The target is (3R)-hydroxymyristoyl-[acyl-carrier-protein] dehydratase from Nocardia.

Target sequence: MRFHLVDRIDAWEPGRSATGRKLTSNQETYWVRDDSGRAVMPPALVLECVCQTATWLILLGSALTQRATLLAVEEVRQLRAVRPGDVLDIDVQVESMADTAAVVNGVVRVDGEPVLTASRIMCGLMPADELDDPTETHRLARLLSRKELVR

Starting minibinder: MKKELLEERAELLREVGFDDLADLVEDAANNPDNPEIGVIPIRRDDGDEEFIAVRPKGPGRFSVVYHPPFSVKSEEEFREILRELDEIVRRSRR

Computed backbone of the complex, before any changes:
Amino acid sequence: MRFHLVDRIDAWEPGRSATGRKLTSNQETYWVRDDSGRAVMPPALVLECVCQTATWLILLGSALTQRATLLAVEEVRQLRAVRPGDVLDIDVQVESMADTAAVVNGVVRVDGEPVLTASRIMCGLMPADELDDPTETHRLARLLSRKELVR
Amino acid sequence: MKKELLEERAELLREVGFDDLADLVEDAANNPDNPEIGVIPIRRDDGDEEFIAVRPKGPGRFSVVYHPPFSVKSEEEFREILRELDEIVRRSRR
Repeated sequence: MRFHLVDRIDAWEPGRSATGRKLTSNQETYWVRDDSGRAVMPPALVLECVCQTATWLILLGSALTQRATLLAVEEVRQLRAVRPGDVLDIDVQVESMADTAAVVNGVVRVDGEPVLTASRIMCGLMPADELDDPTETHRLARLLSRKELVR
Repeated sequence: MKKELLEERAELLREVGFDDLADLVEDAANNPDNPEIGVIPIRRDDGDEEFIAVRPKGPGRFSVVYHPPFSVKSEEEFREILRELDEIVRRSRR
């Protein structure tokens, strides 16, 4: 079972990069309060949006045959709070890729300004059907990309 | 959470050169009350337990280690993944 935060994968270039998007609303359940009492998205969930976009980069770039499994993130920097109503624009880029491992970097922006960076997301790569139901993965890929998969 | 398994994970991380991540895993195993780390346990369908460990590195900065669900009985595979990660991280510096 997968927890899906990312609403769209707007673009991807196999083995290189992807762009994702997450719309936030005050009706979602994960908001916590900062020191001033204002609602904020937990940084771990903002990071999860980056990681899911990186996972979809690998899936879409491999025609849904490879899936990333997360091992570590070397450094996460929270630069600004994410609040209800923010639209998260998520960019991920492959730093390096091998047969069973990948390193990916990511940044989340709101209104063009960085709010979180994830440096060196370290992934193991596995056959997707060992981790996921292929029918469900294909269904989600179509929903997230909003188009027929060309490959 | 089995301490012996976590110690094996830390040893593998350290063997390939991920010392800071190995330290985090060792702290999660040996010092669960350490206020310098956060541990989020996750239970799996087969009863195995894994966690996400977080270490703050300064204001708004932290590192994360995931305990992947497939790796409890796949030490050789985990080691190979870590060796490839170390290699591609070093190569990306050139």

All structures and binding outcomes here are computer predictions, not measurements.

The binder's V65, in its third strand, only grazes target L71 and A72. What happens to binding if we go with V to R at position 65?

Prediction: Binding gets weaker. The binder can no longer be placed reliably, perhaps because a long, charged side chain suits these nonpolar neighbours poorly. The starting design remains the template, the best design so far, on which each step builds.

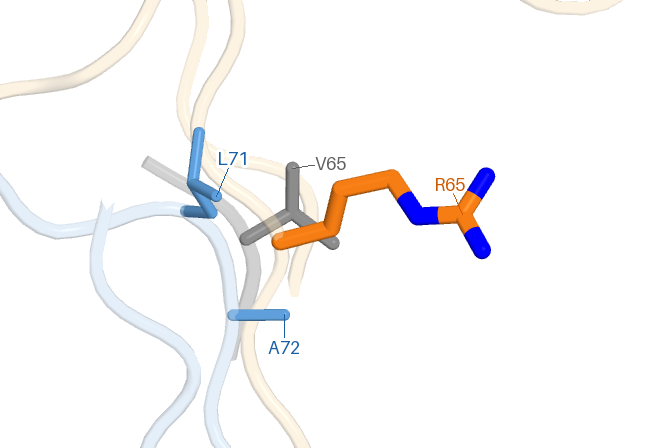
V to R at position 65 near target L71 and A72, with the old side chain gray, the new one orange and target residues blue. Only one of the repeated predictions is pictured each time, with dashes for its possible hydrogen bonds; the text goes by what most predictions agree on, which may be fewer bonds.

In a binder loop, F70 rests against target T69 and M126, while K73 has no lasting partner. Is binding impaired by F to Y at position 70 with K to E at position 73?

Prediction: Not at all; it's enhanced. Y70 forms a backbone hydrogen bond with target L70, and E73 brushes target R2. Binder S71 and V72 also gain contacts, so the whole loop may sit better, though neither mutation can be credited alone. Both enter the template.

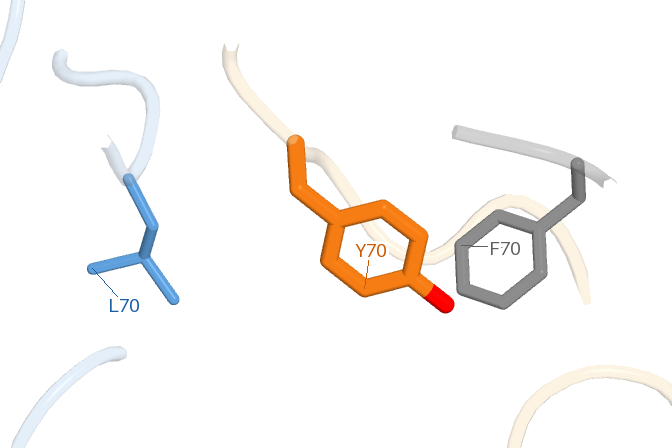
F to Y at position 70 near target L70, with the old binder laid onto the new pose.

The binder's strand residue F62 lies against target L47 and V76, and its loop residue V72 against target F3. Is it worth trying F to W at position 62 with V to A at position 72?

Prediction: Probably, yes; a gain in binding is expected. W62 keeps the backbone bond to target V76 and reaches helix residues P43 and A44, while A72 just skims target R2. The larger ring plausibly covers more nonpolar surface, but its effect isn't isolated. Both mutations carry forward.

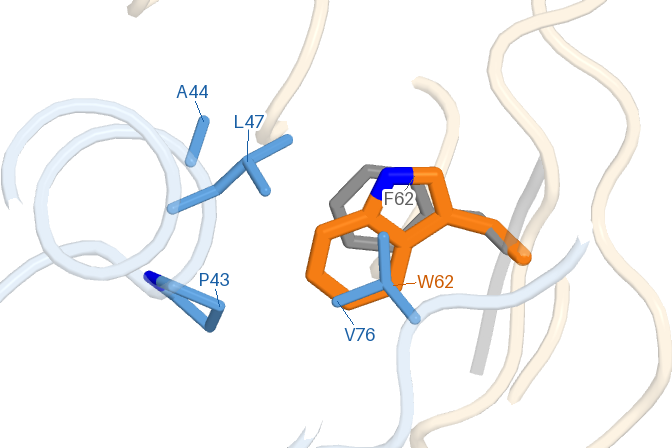
F to W at position 62 among target P43, A44, L47 and V76.

D20, in the binder's second helix, makes a salt bridge with target R120 but sits near the like-charged E74. What does D to H at position 20 do to affinity?

Prediction: It lowers it sharply. H20 hardly reaches target E74, and the bridge is gone, suggesting that the attraction outweighs the nearby repulsion. We keep D20.

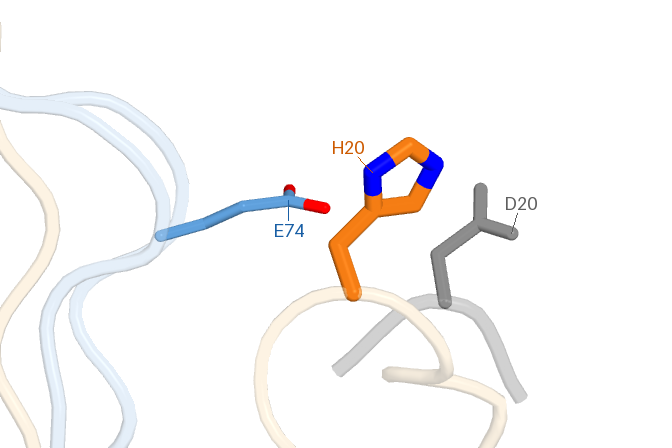
D to H at position 20 near target E74, with the old binder laid onto the new pose.

The binder's strand residue R61 pairs its charge with target E75 and leans on the positive R77. Is R to Y at position 61 bad news for binding?

Prediction: Yes, binding suffers badly. Y61 touches both target residues and hydrogen-bonds to E75, but the binder shifts. A neutral hydrogen bond seems a poor substitute for the salt bridge, and R61 stays.

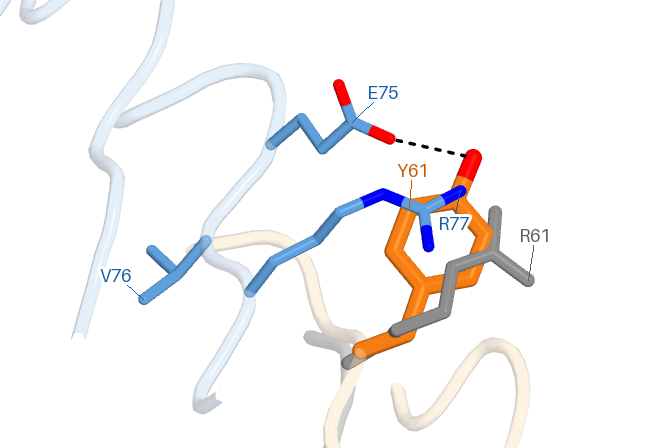
R to Y at position 61 beside target E75, V76 and R77.

S71, in the binder's loop, makes only glancing contact with target R67. Would the binder bind better or worse after S to D at position 71?

Prediction: Better. D71 forms a salt bridge with target R67, the likely source of the gain, and binder V16 now meets target V103. D71 joins the template.

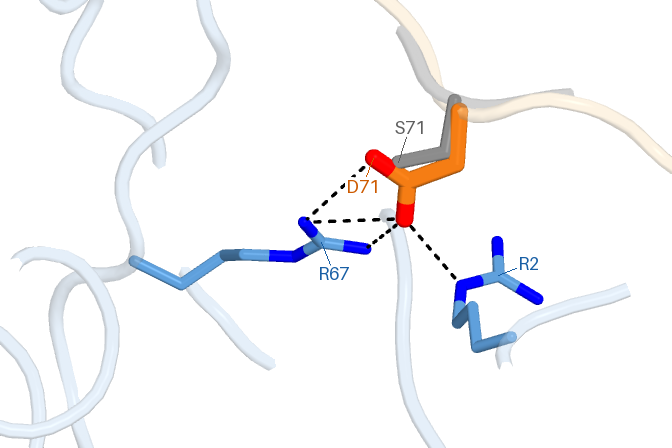
S to D at position 71 near target R2 and R67.

The binder's strand residue S63 hydrogen-bonds to the backbone of target E74, while L82, in its third helix, covers target A44 and L45. What happens if we go with S to I at position 63 and L to M at position 82?

Prediction: Binding gets much weaker, and no dependable bound arrangement emerges. Isoleucine lacks serine's hydroxyl, and methionine may fit the target helix less snugly; either could be responsible. Neither is kept.

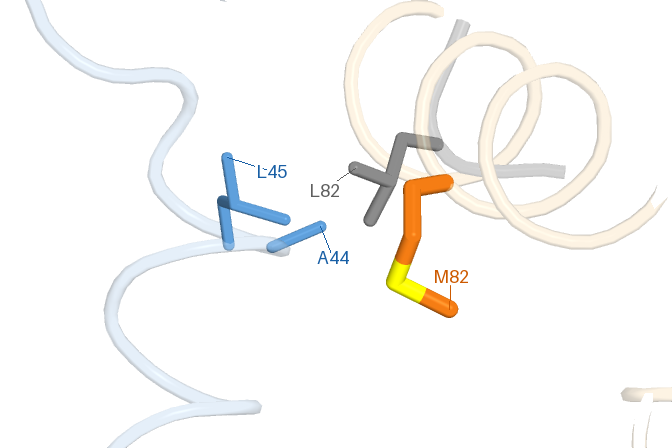
L to M at position 82 beside target A44 and L45.

Binder R61 still bridges to target E75, and Y66, along the same strand, lightly touches target L71. Is binding impaired by R to K at position 61 with Y to F at position 66?

Prediction: Yes, severely. F66 settles against target L70 and L71, but the binder moves, and K61 contacts target R77 without bridging to E75. Positive charge alone may be insufficient here, although the lost tyrosine hydroxyl could matter too. The template stands.

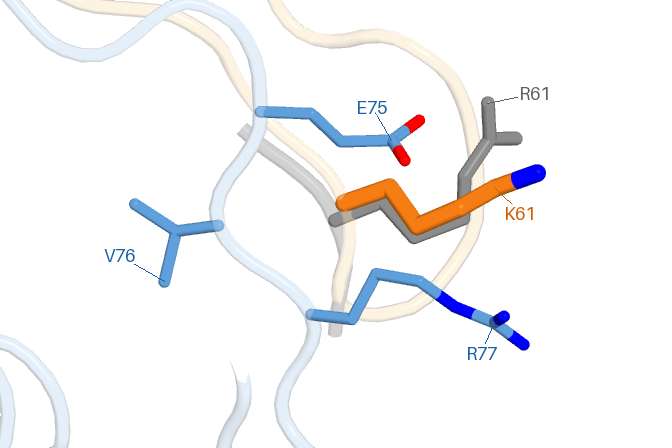
R to K at position 61 beside target E75, V76 and R77.

The binder's own E75, in its third helix, just brushes target F3. Is E to N at position 75 worth making?

Prediction: Probably not; binding is expected to fall steeply. The binder's placement becomes uncertain, which so faint a contact doesn't explain. We keep the glutamate.

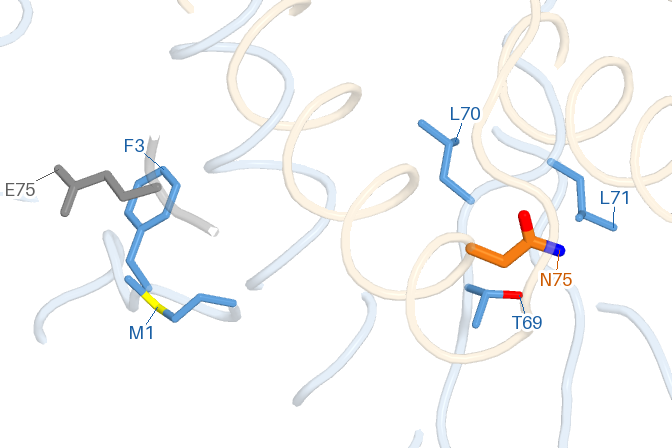
E to N at position 75, laid onto the earlier pose, with target M1, F3 and T69 to L71.

The binder's loop residue F18 nestles against target V103, R120 and M122, and its helix residue L85 against target A44. What do F to V at position 18 and L to Y at position 85 do to affinity?

Prediction: Nothing meaningful; affinity holds about steady. V18 scarcely reaches target V103 and R120, while Y85 still meets target A44. A new contact between binder L21 and target A72 may help offset the lost ring. The template is unchanged.

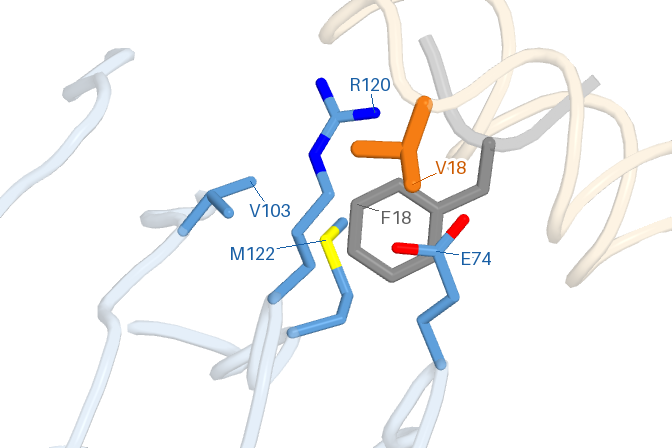
F to V at position 18 among target E74, V103, R120 and M122.

Binder F18 thus keeps its patch around target M122, and Y66 its light touch on target L71. Is F to Y at position 18, with Y to R at position 66, bad news?

Prediction: Yes, binding suffers. Y18 hydrogen-bonds to target R120 and R66 bridges to target E48, yet binder positions 16 and 18 both lose their packing against target V103. The polar gains may not repay the nonpolar losses. Both mutations are dropped.

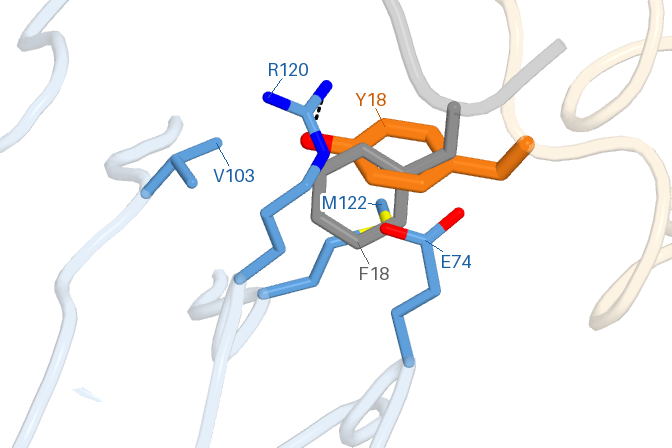
F to Y at position 18 among target E74, V103, R120 and M122.

V16, in the binder's first helix, contacts target V103 and M122, while its loop residue H67 lies against target L70 and L71 and bonds to their backbone. Would binding be better or worse after V to A at position 16 and H to P at position 67?

Prediction: Far worse, with no trustworthy placement of the binder. Proline cannot donate a backbone hydrogen bond and alanine offers less surface, so both may contribute. Neither carries forward.

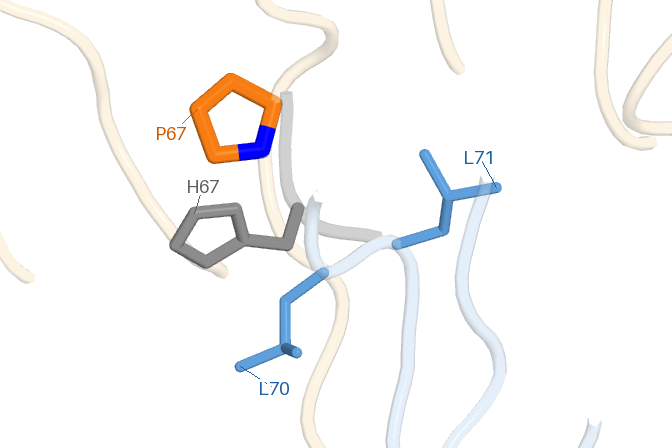
H to P at position 67 beside target L70 and L71.

The binder's loop residue P69 only skims target T69 and L71. What happens to binding with P to S at position 69?

Prediction: It gets much weaker. S69 finds no stable partner, the binder shifts, and its R9 lets go of target L71. A small polar residue may support this loop less well. The template stays as it is.

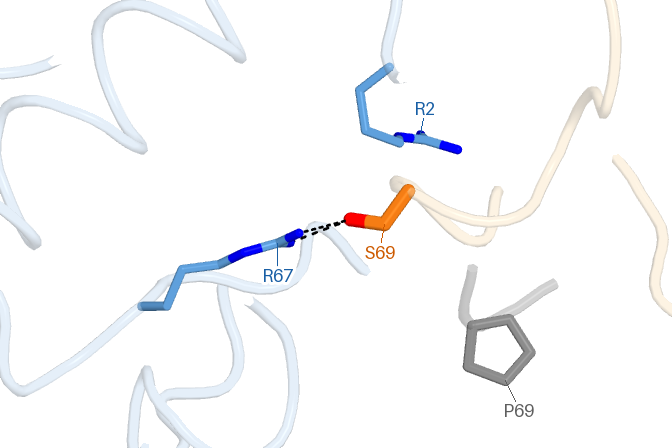
P to S at position 69 with target R2 and R67, the old binder laid onto the new pose.

Binder R61 and D71 form salt bridges with target E75 and R67, respectively. Is binding impaired by R to Y at position 61 with D to Y at position 71?

Prediction: Yes, greatly. Y61 rests on target R77, and Y71 holds on to nothing. Losing both bridges is the likely cause, consistent with the earlier single mutations at these positions. We keep both charges.

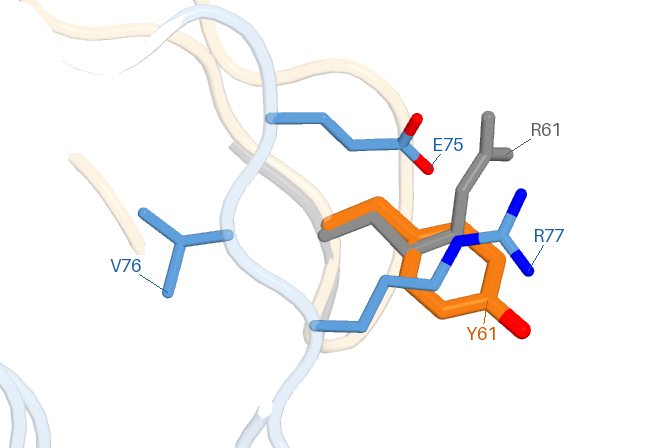
R to Y at position 61 alongside target E75, V76 and R77.

Back to binder P69 and its faint contact with target T69 and L71. Is P to L at position 69 worth a try?

Prediction: Probably, yes; binding is expected to rise. L69 presses against target E48 and hydrogen-bonds to it through its own backbone. Serine also frees a backbone NH, so leucine's nonpolar bulk probably makes the difference. L69 enters the template.

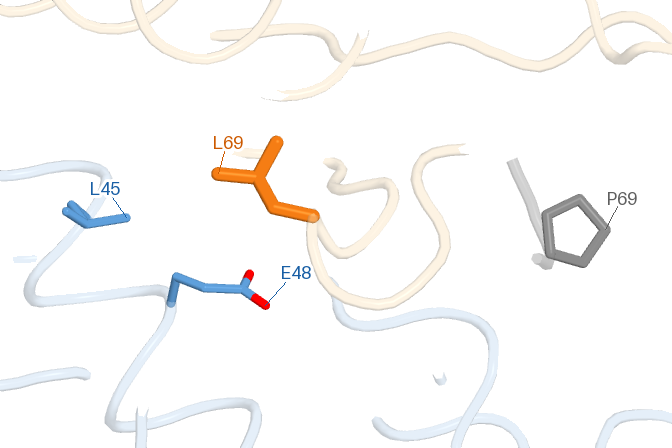
P to L at position 69 near target L45 and E48, with the old binder laid onto the new pose.

Now R9, in the binder's first helix, lies on target L70, while Y66 hydrogen-bonds to target E48 and contacts C51 and L71. What do R to H at position 9 and Y to A at position 66 do to affinity?

Prediction: They lower it steeply. H9 has no consistent contact, and A66 retains only the backbone bond to target L71. Both side chains are probably too short to reach the old partners, and neither is kept.

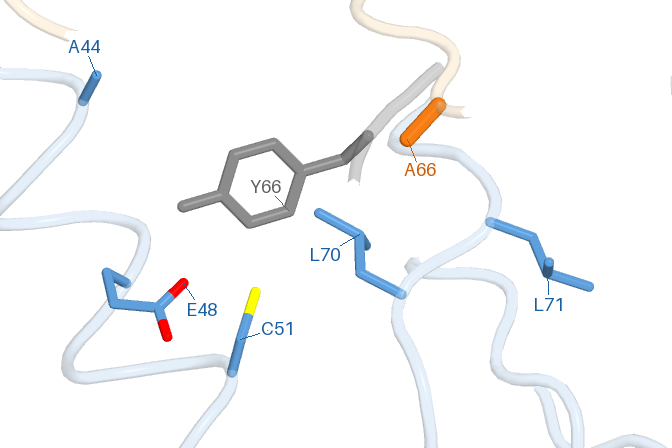
Y to A at position 66 among target A44, E48, C51, L70 and L71.

In that same binder helix, L5 has no regular target partner and L12 grazes target L70. Are L to Y at position 5 and L to I at position 12 bad news for binding?

Prediction: Yes, binding suffers heavily. Neither new residue engages the target steadily, and the contacts don't account for so large a loss. Both leucines stay.

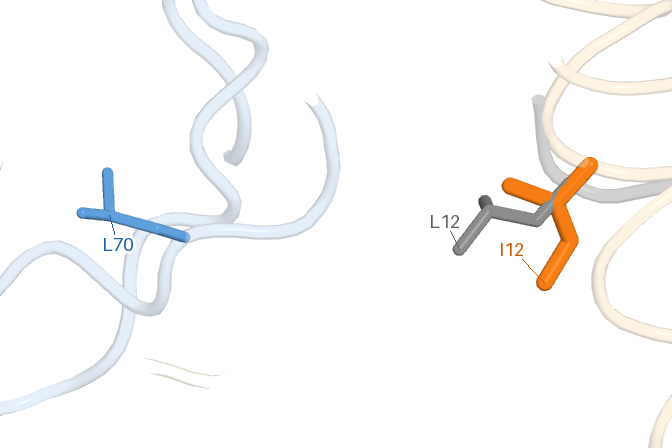
L to I at position 12 near target L70.

Binder Y66 still reaches target E48, C51 and L71. Would binding be better or worse after Y to A at position 66 alone?

Prediction: Worse, apparently. A66 preserves the backbone bond to target L71, so the missing ring and hydroxyl likely explain the decline. The loss is smaller than when position 9 changes too, suggesting that H9 carries its own cost. Y66 stays.

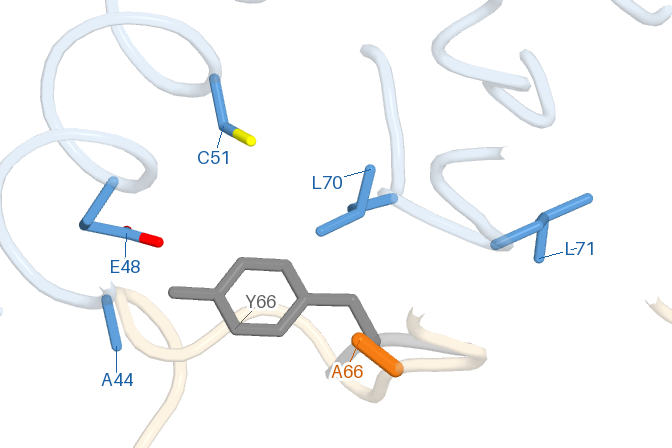
Y to A at position 66 with target A44, E48, C51, L70 and L71.

The best design overall carries W62, L69, Y70, D71, A72 and E73. Its modelled interface is confident, and it is predicted to bind far better than the start.

Final sequence: MKKELLEERAELLREVGFDDLADLVEDAANNPDNPEIGVIPIRRDDGDEEFIAVRPKGPGRWSVVYHPLYDAESEEEFREILRELDEIVRRSRR

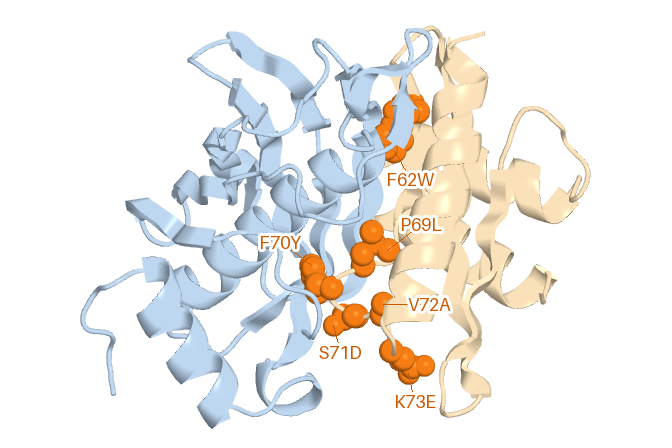
The whole final complex, with the target pale blue, the binder pale orange and side chains that differ from the start as orange spheres.

So what does this target want from a binder? The predictions favor a strand, spanning roughly binder positions 60 to 66, that pairs its backbone with target L71, V73, V76 and Q78. Along it they favor arginine at 61 for target E75, a large aromatic at 62 for the patch around target P43 and V76, and tyrosine at 66 for target E48 and C51.

In the following loop, they favor leucine at 69 against target E48 and aspartate at 71 opposite target R67, with Y70 lying against target M1, Q52 and T55. On the flanks, the best design keeps an acid at 20, sets F18 against target V103 and M122, and covers target P42 to L45 with the nonpolar F78, L82, L85 and V89.

The predictions argue against giving up the salt bridges, and against arginine at 65, alanine at 66, serine at 69 or asparagine at 75. Isoleucine at 63 and proline at 67 are suspect, though each appears only in a paired mutation. Even residues with little target contact deserve care, since changing them can cost much of the predicted binding.